Biochemist: What is the target, and where does the binder sit?

Structural biologist: It is a DA1-like domain-containing protein from Lentzea waywayandensis, possibly just one domain of it. An antibody Fv sits against several helices and their adjoining loops, a surface mixing charged and hydrophobic side chains. All structures and binding effects here are computed, not measured in a laboratory.

Biochemist: Here is the target sequence: MTHSWQHSTTVAGIDVVRGLTRARFGATVAHEIGHAWLIQRGALVTDPVLVEGTCEVFASAWLKRQPGSYPGALREAMWTNPDQVYGEGYRRVREAVVRKGIHPVLHSLCTSGTLP

And the starting Fv: VH: DVQLQESGPSLVKPSQTLSLTCSVTGDSVTDRVWSWIRKFPGNRLEYMGFVMRFGRAYYNPSLKSRISITRDTSKNQYYLDLNSVTTEDTATYYCANGGLSYWGQGTLVTVSA VL: DIVLTQSPATLSVTPGNSVSLSCRASQSVDIYLHWYQQKSHESPRLLIKYGSTLESGIPSRFSGSGSGTDFTLSINSVETEDFGMYFCQQSDRFPYTFGGGTKLEIK

In silico complex, binder last:
């Protein structure tokens, strides 16, 4: 995705659409950064539910830092996703992060391939 | 209202590639998980694998060197290719969504000389 | 791979009576166990997800219970349209696996 380097600030429909597109794109990039991170670390996790769930946590963490209400709506959609991989993976990893913190969870996924 | 429909040959010769198509209506294949499952004679079900966004796919290790699951978002379809088939691959093949809440009707594929 | 063992293999019942079907996992699958019905010449139909959550559109006479390794599908007052195969499936870890099924048939 390519962003425009414009200096004007506009509350027009184009800027709103760019904001919605930015959030979806940023979440997607953050998800893929999760994959790259696991690969770079030589992580032992191979279960696609945990792999994809971890990458969704990367996306959710990025969305949490974004302004406006739309990133929060995307995070809610991720939480309620009925899919057995994306949705379930996200819920499992996020719940582990809530209980143990992000660093212990990532450490466990990298060193043992499981959630702590 | 999501609907899935399998299509492809009903007879495949040993050593050839079994190729099936799943056509999806009522939802986009782009950002969801899409699965292939097969049911052998004798009622044994096997989860074969799935494909997701960017074409990322995960396969049952029992099939990993023979299976490929791909998609074409412009046609709203996804595909199963199973290489080097034997008579043991005779089964009814189903496509399904990631939650396994929507299934195609199933297509029987017989592997026979 | 997680092995799911369903029992009994066949269960004969008179309509109006209640039944319970068992699914036992070789190791804990937490709540990530789902139940499907499959009638002759039909596709599997999701009944219960996550051990006990009734899928939308499924009659309330179906219920699920259990967690960990032992799960039960219960059908209160079996109706004639309930006869067929029942499968459990785990989504705790990949590859997902199915049980061998229980055939529910008329007595």

I'll mark heavy-chain residues HC and light-chain residues LC, numbering each chain sequentially rather than by an antibody scheme. Unmarked residues are the target's.

The first trial combines LC D92Q and LC F94W in CDR-L3. LC Asp92 has a salt bridge and a backbone hydrogen bond to Arg92. LC Phe94 rests on Pro48, its backbone bonding to Asp47. What happens?

Structural biologist: The result is a far better predicted binder and becomes the working design. LC Gln92 trades the salt bridge for a hydrogen bond, and both backbone bonds persist. LC Trp94 may cover Pro48 more fully with its larger ring, but neither change can be credited alone.

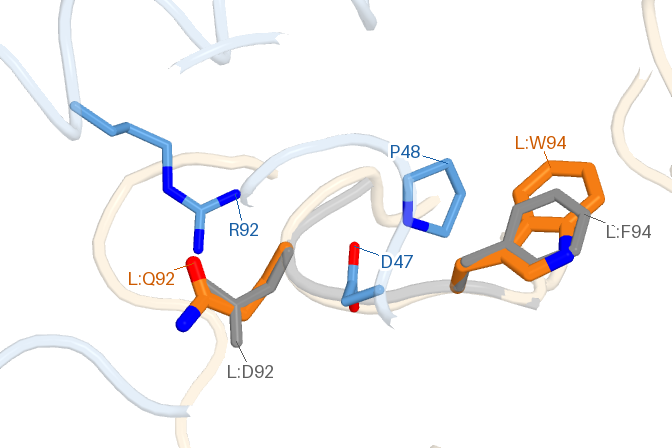
LC D92Q and LC F94W beside Asp47, Pro48 and Arg92, with old side chains gray, new ones orange and target residues blue. The close-ups each come from a single predicted structure, whose polar contacts are dashed; the text follows the consensus of the predictions, so the two can differ.

Biochemist: What about HC F50L? In CDR-H2, HC Phe50 lies against Pro48 and Val85.

Structural biologist: That is a large predicted loss. Leucine keeps Pro48 but not Val85, and the hydrogen bonds from HC Gly98 and LC Gln89 to Gln84 disappear. The ring probably bridges the hydrophobic patch and steadies its neighbors.

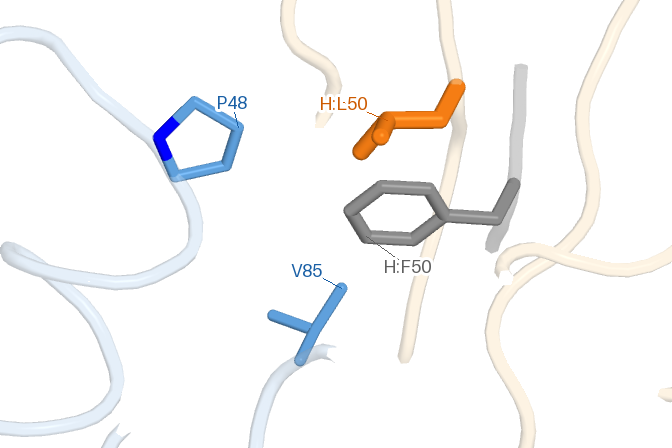
HC F50L with Pro48 and Val85.

Biochemist: Next come HC R53S and LC S91L. HC Arg53 now only grazes Thr28, His31, Glu56 and Tyr86, while LC Ser91 contacts Gln84 and hydrogen-bonds to Glu88.

Structural biologist: The pair is inferior by the score. HC Ser53 just brushes Tyr86. LC Leu91 keeps Gln84 and makes a backbone bond to Arg92, but has no hydroxyl for Glu88. Lost polar contacts may be responsible, at either position.

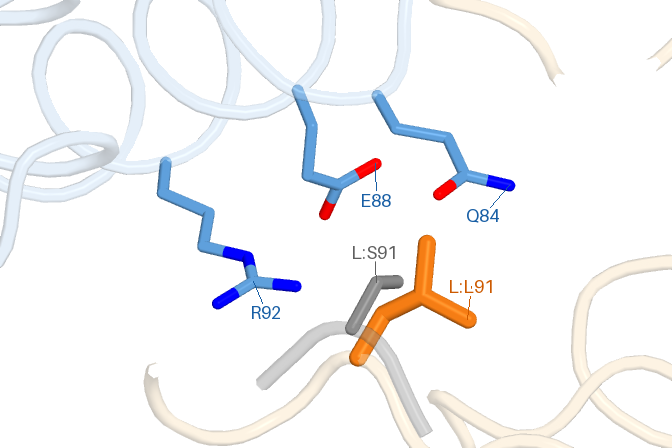
LC S91L with Gln84, Glu88 and Arg92.

Biochemist: And HC Y58F? HC Tyr58 touches Pro48 and Glu52, hydrogen-bonding to the latter.

Structural biologist: It is predicted to be strongly deleterious. The ring stays on Pro48, but contact with Glu52 is gone. Only a hydroxyl is removed, which suggests that this carboxylate is poorly served by a wholly nonpolar neighbor.

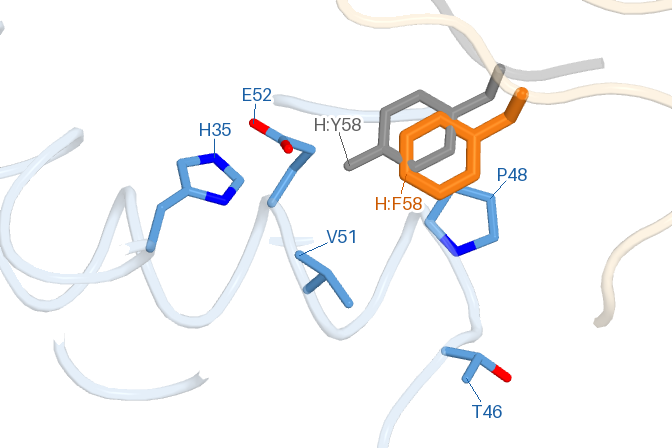
HC Y58F with His35, Thr46, Pro48, Val51 and Glu52.

Biochemist: Suppose HC F50W is paired with HC R53S, replacing the ring on Pro48 and Val85 and the loosely engaged arginine.

Structural biologist: That makes a much poorer predicted binder. Tryptophan keeps both contacts and adds Val49, while the serine again skims Tyr86. However, HC Gly98 loses its backbone bond to Gln84, and LC Tyr50 its bond to Arg91. The larger ring may displace its surroundings, though the serine could share the blame.

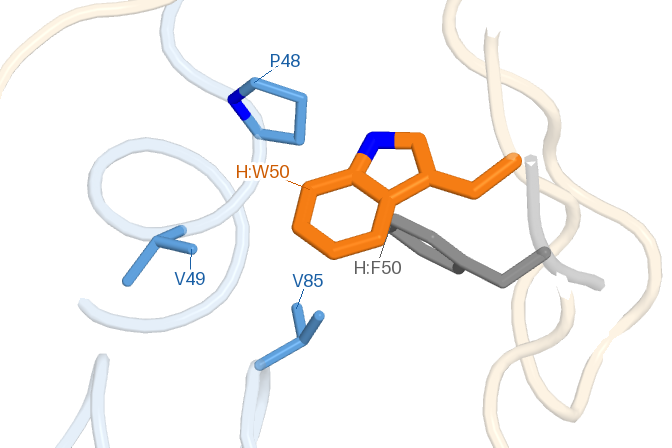
HC F50W with Pro48, Val49 and Val85.

Biochemist: How do LC Y32P and LC Q92E fare? LC Tyr32, in CDR-L1, lies against Glu88 and Arg92, and LC Gln92 hydrogen-bonds to Arg92.

Structural biologist: They are predicted to be roughly neutral, so the working design stays. Proline retains only Glu88. LC Glu92 forms a salt bridge with Arg92 but also approaches the like charge of Glu88, so attraction and repulsion may offset each other.

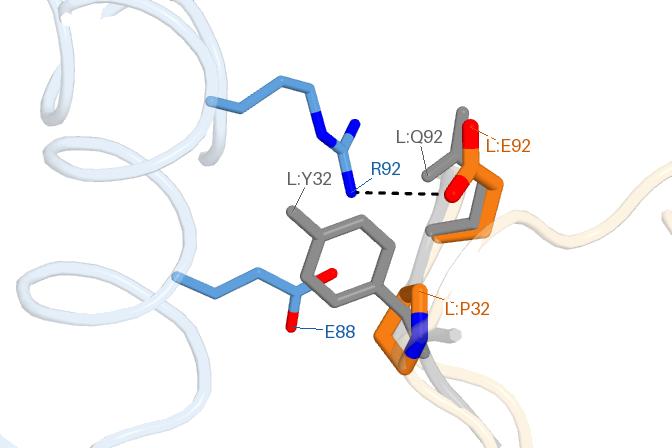
LC Q92E and LC Y32P with Glu88 and Arg92, the old binder laid onto the new pose.

Biochemist: Now take HC Y58F with LC Q89E. The tyrosine engages Pro48 and Glu52, and LC Gln89 hydrogen-bonds to Gln84.

Structural biologist: This is far inferior by the score. The complex cannot be placed reliably, so I can't describe new contacts. HC Y58F alone already gives a large predicted loss, leaving the glutamate's effect unknown.

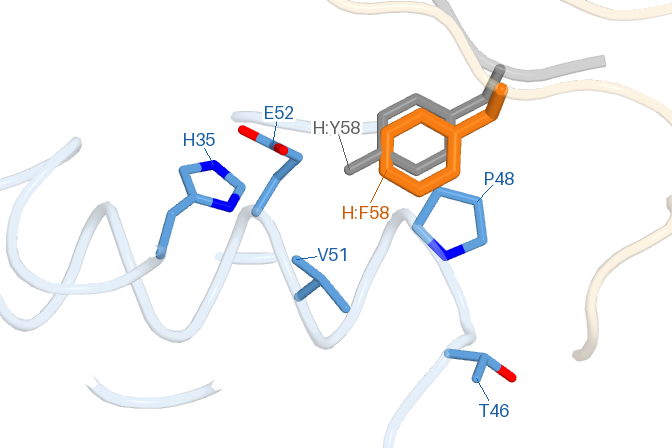
HC Y58F with His35, Thr46, Pro48, Val51 and Glu52.

Biochemist: What of HC R56Q and LC W94V? HC Arg56 forms a salt bridge with Glu32 and both touches and hydrogen-bonds to His35. LC Trp94 covers Pro48, with its backbone bond to Asp47.

Structural biologist: Together they give a predicted loss. Glutamine gives up both partners and only brushes Glu52. Valine keeps Pro48 without the Asp47 bond, and HC Tyr58 loses its bond to Glu52. Both replacements are shorter, and either could loosen this side of the interface.

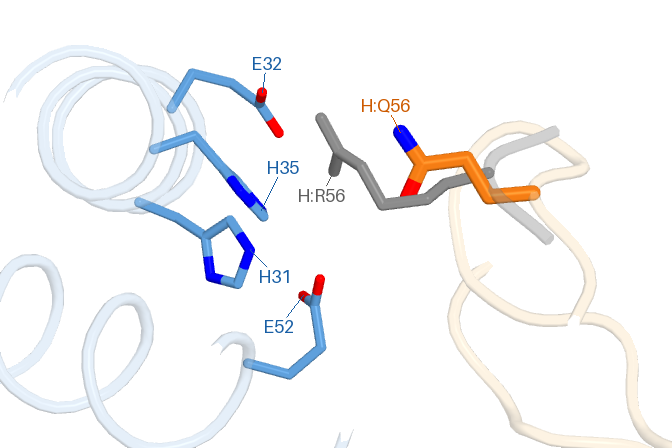
HC R56Q with His31, Glu32, His35 and Glu52.

Biochemist: Then LC Y96F, in CDR-L3? LC Tyr96 touches Val49 and Gln84 and hydrogen-bonds to the Gln84 backbone.

Structural biologist: It is predicted to be beneficial and is carried forward. Phenylalanine loses the hydrogen bond but keeps both contacts and adds Val85. Unlike HC Tyr58, this ring sits between valines, where closer hydrophobic packing probably outweighs the hydroxyl.

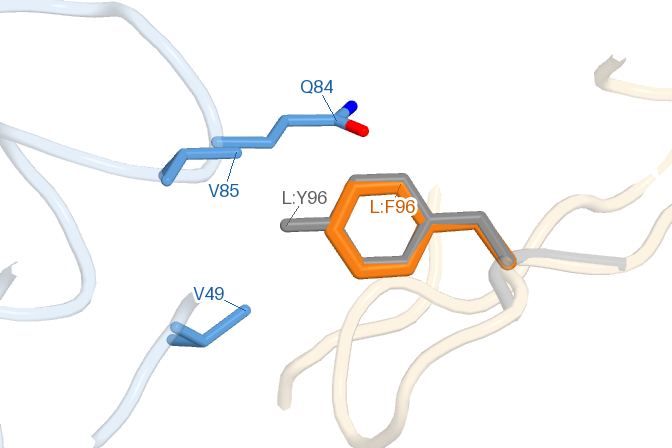
LC Y96F with Val49, Gln84 and Val85.

Biochemist: Consider LC Q89M with LC S91N. LC Gln89 hydrogen-bonds to Gln84, and LC Ser91 touches Gln84 while its backbone now bonds to Arg92.

Structural biologist: The predicted loss is large. Methionine hardly reaches Gln84, and asparagine keeps only the backbone bond. Both positions thus let go of Gln84, a plausible cause, although hydrogen bonds to Glu88, Arg91 and Arg92 also vanish elsewhere.

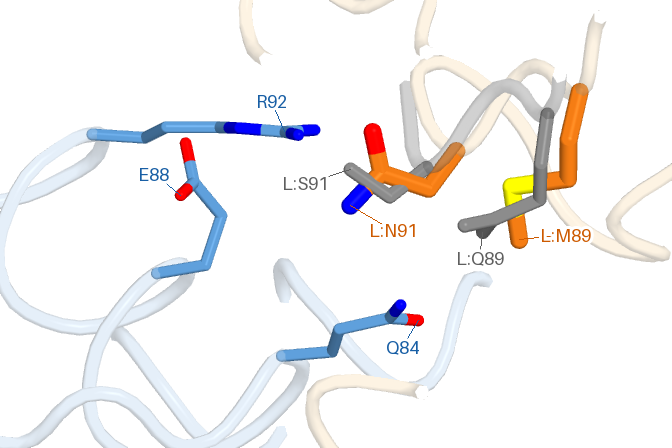
LC S91N and LC Q89M with Gln84, Glu88 and Arg92.

Biochemist: How about HC V33R and HC G99S? HC Val33, in CDR-H1, contacts Asp83 and Tyr86. HC Gly99, in CDR-H3, only skims Pro82, Asp83 and Gln84.

Structural biologist: The pair is superior by the score, and both join the working design. Arginine lies along Asp83, Val85 and Tyr86 and forms a salt bridge with Asp83, while serine settles against Pro82. A long side chain with a positive tip seems suited to this partly hydrophobic, partly acidic spot, but the two contributions aren't separated.

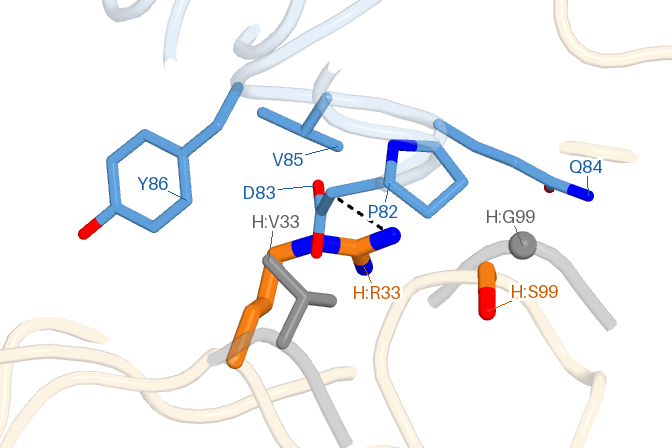
HC V33R and HC G99S with Pro82, Asp83, Gln84, Val85 and Tyr86.

Biochemist: Next are HC Y58E and LC Y32R. HC Tyr58 still engages Pro48 and Glu52, and LC Tyr32 still lies against Glu88 and Arg92.

Structural biologist: They are about level by the score and aren't kept. Glutamate retains Pro48 without the Glu52 bond. Arginine keeps both contacts and gains a salt bridge to Glu88, though near the like charge of Arg92. Given HC Y58F, this is surprising. The new bridge may compensate, or HC position 58 may tolerate another polar group; the contacts don't settle it.

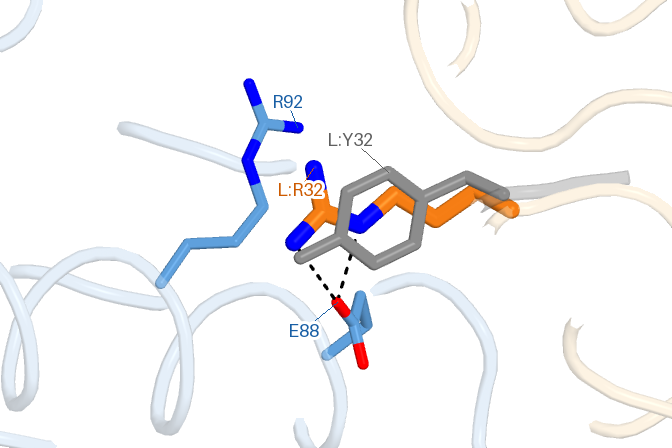
LC Y32R with Glu88 and Arg92.

Biochemist: And HC L100F with LC S91R? HC Leu100, in CDR-H3, and LC Ser91 both touch Gln84, and the serine is again bonded to Glu88.

Structural biologist: The combination is predicted to be highly deleterious. Phenylalanine finds no stable target contact. Arginine hydrogen-bonds to Gln84 and, through its backbone, to Arg92, but loses Glu88. HC Gly98 loses its Gln84 bond and HC Ser99 leaves Pro82, suggesting that the added bulk crowds this loop.

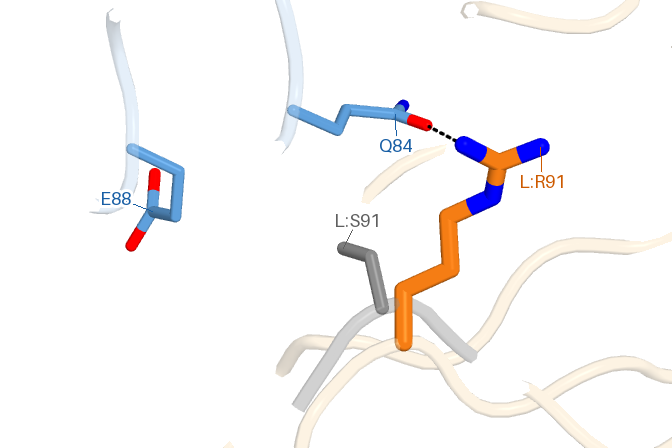
LC S91R with Gln84 and Glu88.

Biochemist: What do HC F54Y and HC G98L do? HC Phe54 rests on Thr28 and Glu32, and HC Gly98 makes a backbone-to-backbone hydrogen bond with Gln84.

Structural biologist: They yield a far poorer predicted binder. Tyrosine keeps only Thr28. Leucine loses the backbone bond and contacts Asp83, Val85 and Tyr86, while HC Arg33 loses its packing against Asp83 and Val85. The leucine probably competes for the arginine's space, though the tyrosine may also contribute.

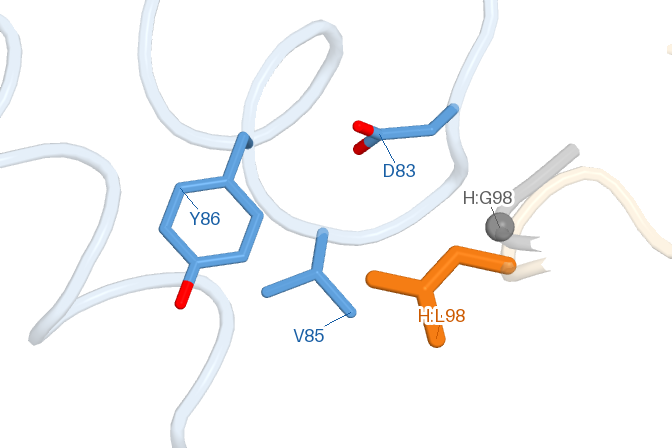
HC G98L with Asp83, Val85 and Tyr86.

Biochemist: What about HC R53E and LC Y32F? HC Arg53 now touches and hydrogen-bonds to Thr28, and LC Tyr32 lies against Glu88 and Arg92.

Structural biologist: That is a predicted loss. Phenylalanine keeps both contacts, but glutamate leaves Thr28 and scarcely meets Tyr86, and HC Phe54 slips off Glu32. HC Arg32 gains a salt bridge to Glu56, apparently not enough. Removing arginine near an acidic surface is the likelier cause, though it isn't isolated.

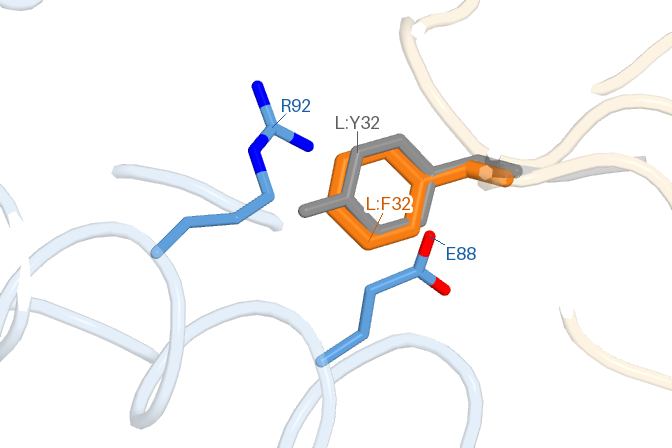
LC Y32F with Glu88 and Arg92.

Biochemist: Which design is best overall?

Structural biologist: The one carrying HC V33R, HC G99S, LC D92Q, LC F94W and LC Y96F. It is a far better predicted binder than the start, with a confidently modelled interface.

Its sequence is: VH: DVQLQESGPSLVKPSQTLSLTCSVTGDSVTDRRWSWIRKFPGNRLEYMGFVMRFGRAYYNPSLKSRISITRDTSKNQYYLDLNSVTTEDTATYYCANGSLSYWGQGTLVTVSA VL: DIVLTQSPATLSVTPGNSVSLSCRASQSVDIYLHWYQQKSHESPRLLIKYGSTLESGIPSRFSGSGSGTDFTLSINSVETEDFGMYFCQQSQRWPFTFGGGTKLEIK

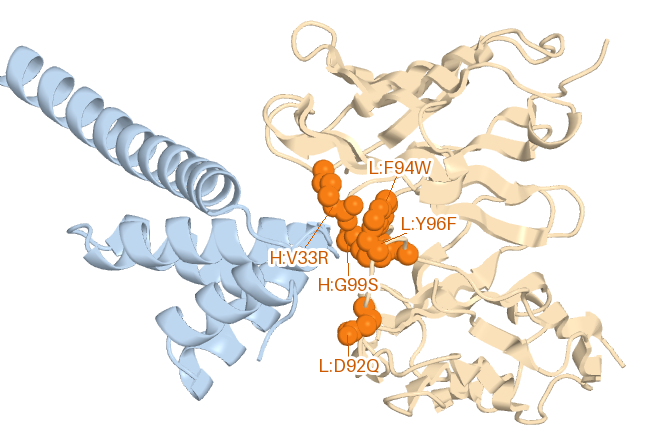
The whole final complex, with the target pale blue, the binder pale orange and side chains that differ from the start as orange spheres.

Biochemist: So what does this target want from a binder?

Structural biologist: The predictions favor aromatic cover over Pro48, Val49 and Val85, from HC Phe50, LC Trp94 and LC Phe96, with HC Tyr58 adding a hydroxyl for Glu52. They favor arginines at HC 33 and HC 56 for Asp83 and Glu32, and HC Arg53 and HC Phe54 beside Thr28. Around Gln84 they prefer a snug, largely polar surround of LC Gln89, LC Ser91, HC Gly98 and HC Leu100, with HC Ser99 on Pro82. Near Glu88 and Arg92, LC Tyr32 and LC Gln92 serve, but seem more tolerant of change.

The clearest things to avoid, by these predictions, are leucine at HC 50 and phenylalanine at HC 58. On the weaker evidence of paired changes, they also disfavor tryptophan at HC 50, replacing the CDR-H2 arginines, and crowding Gln84 or stripping away its hydrogen-bonding partners at LC 89 and HC 98.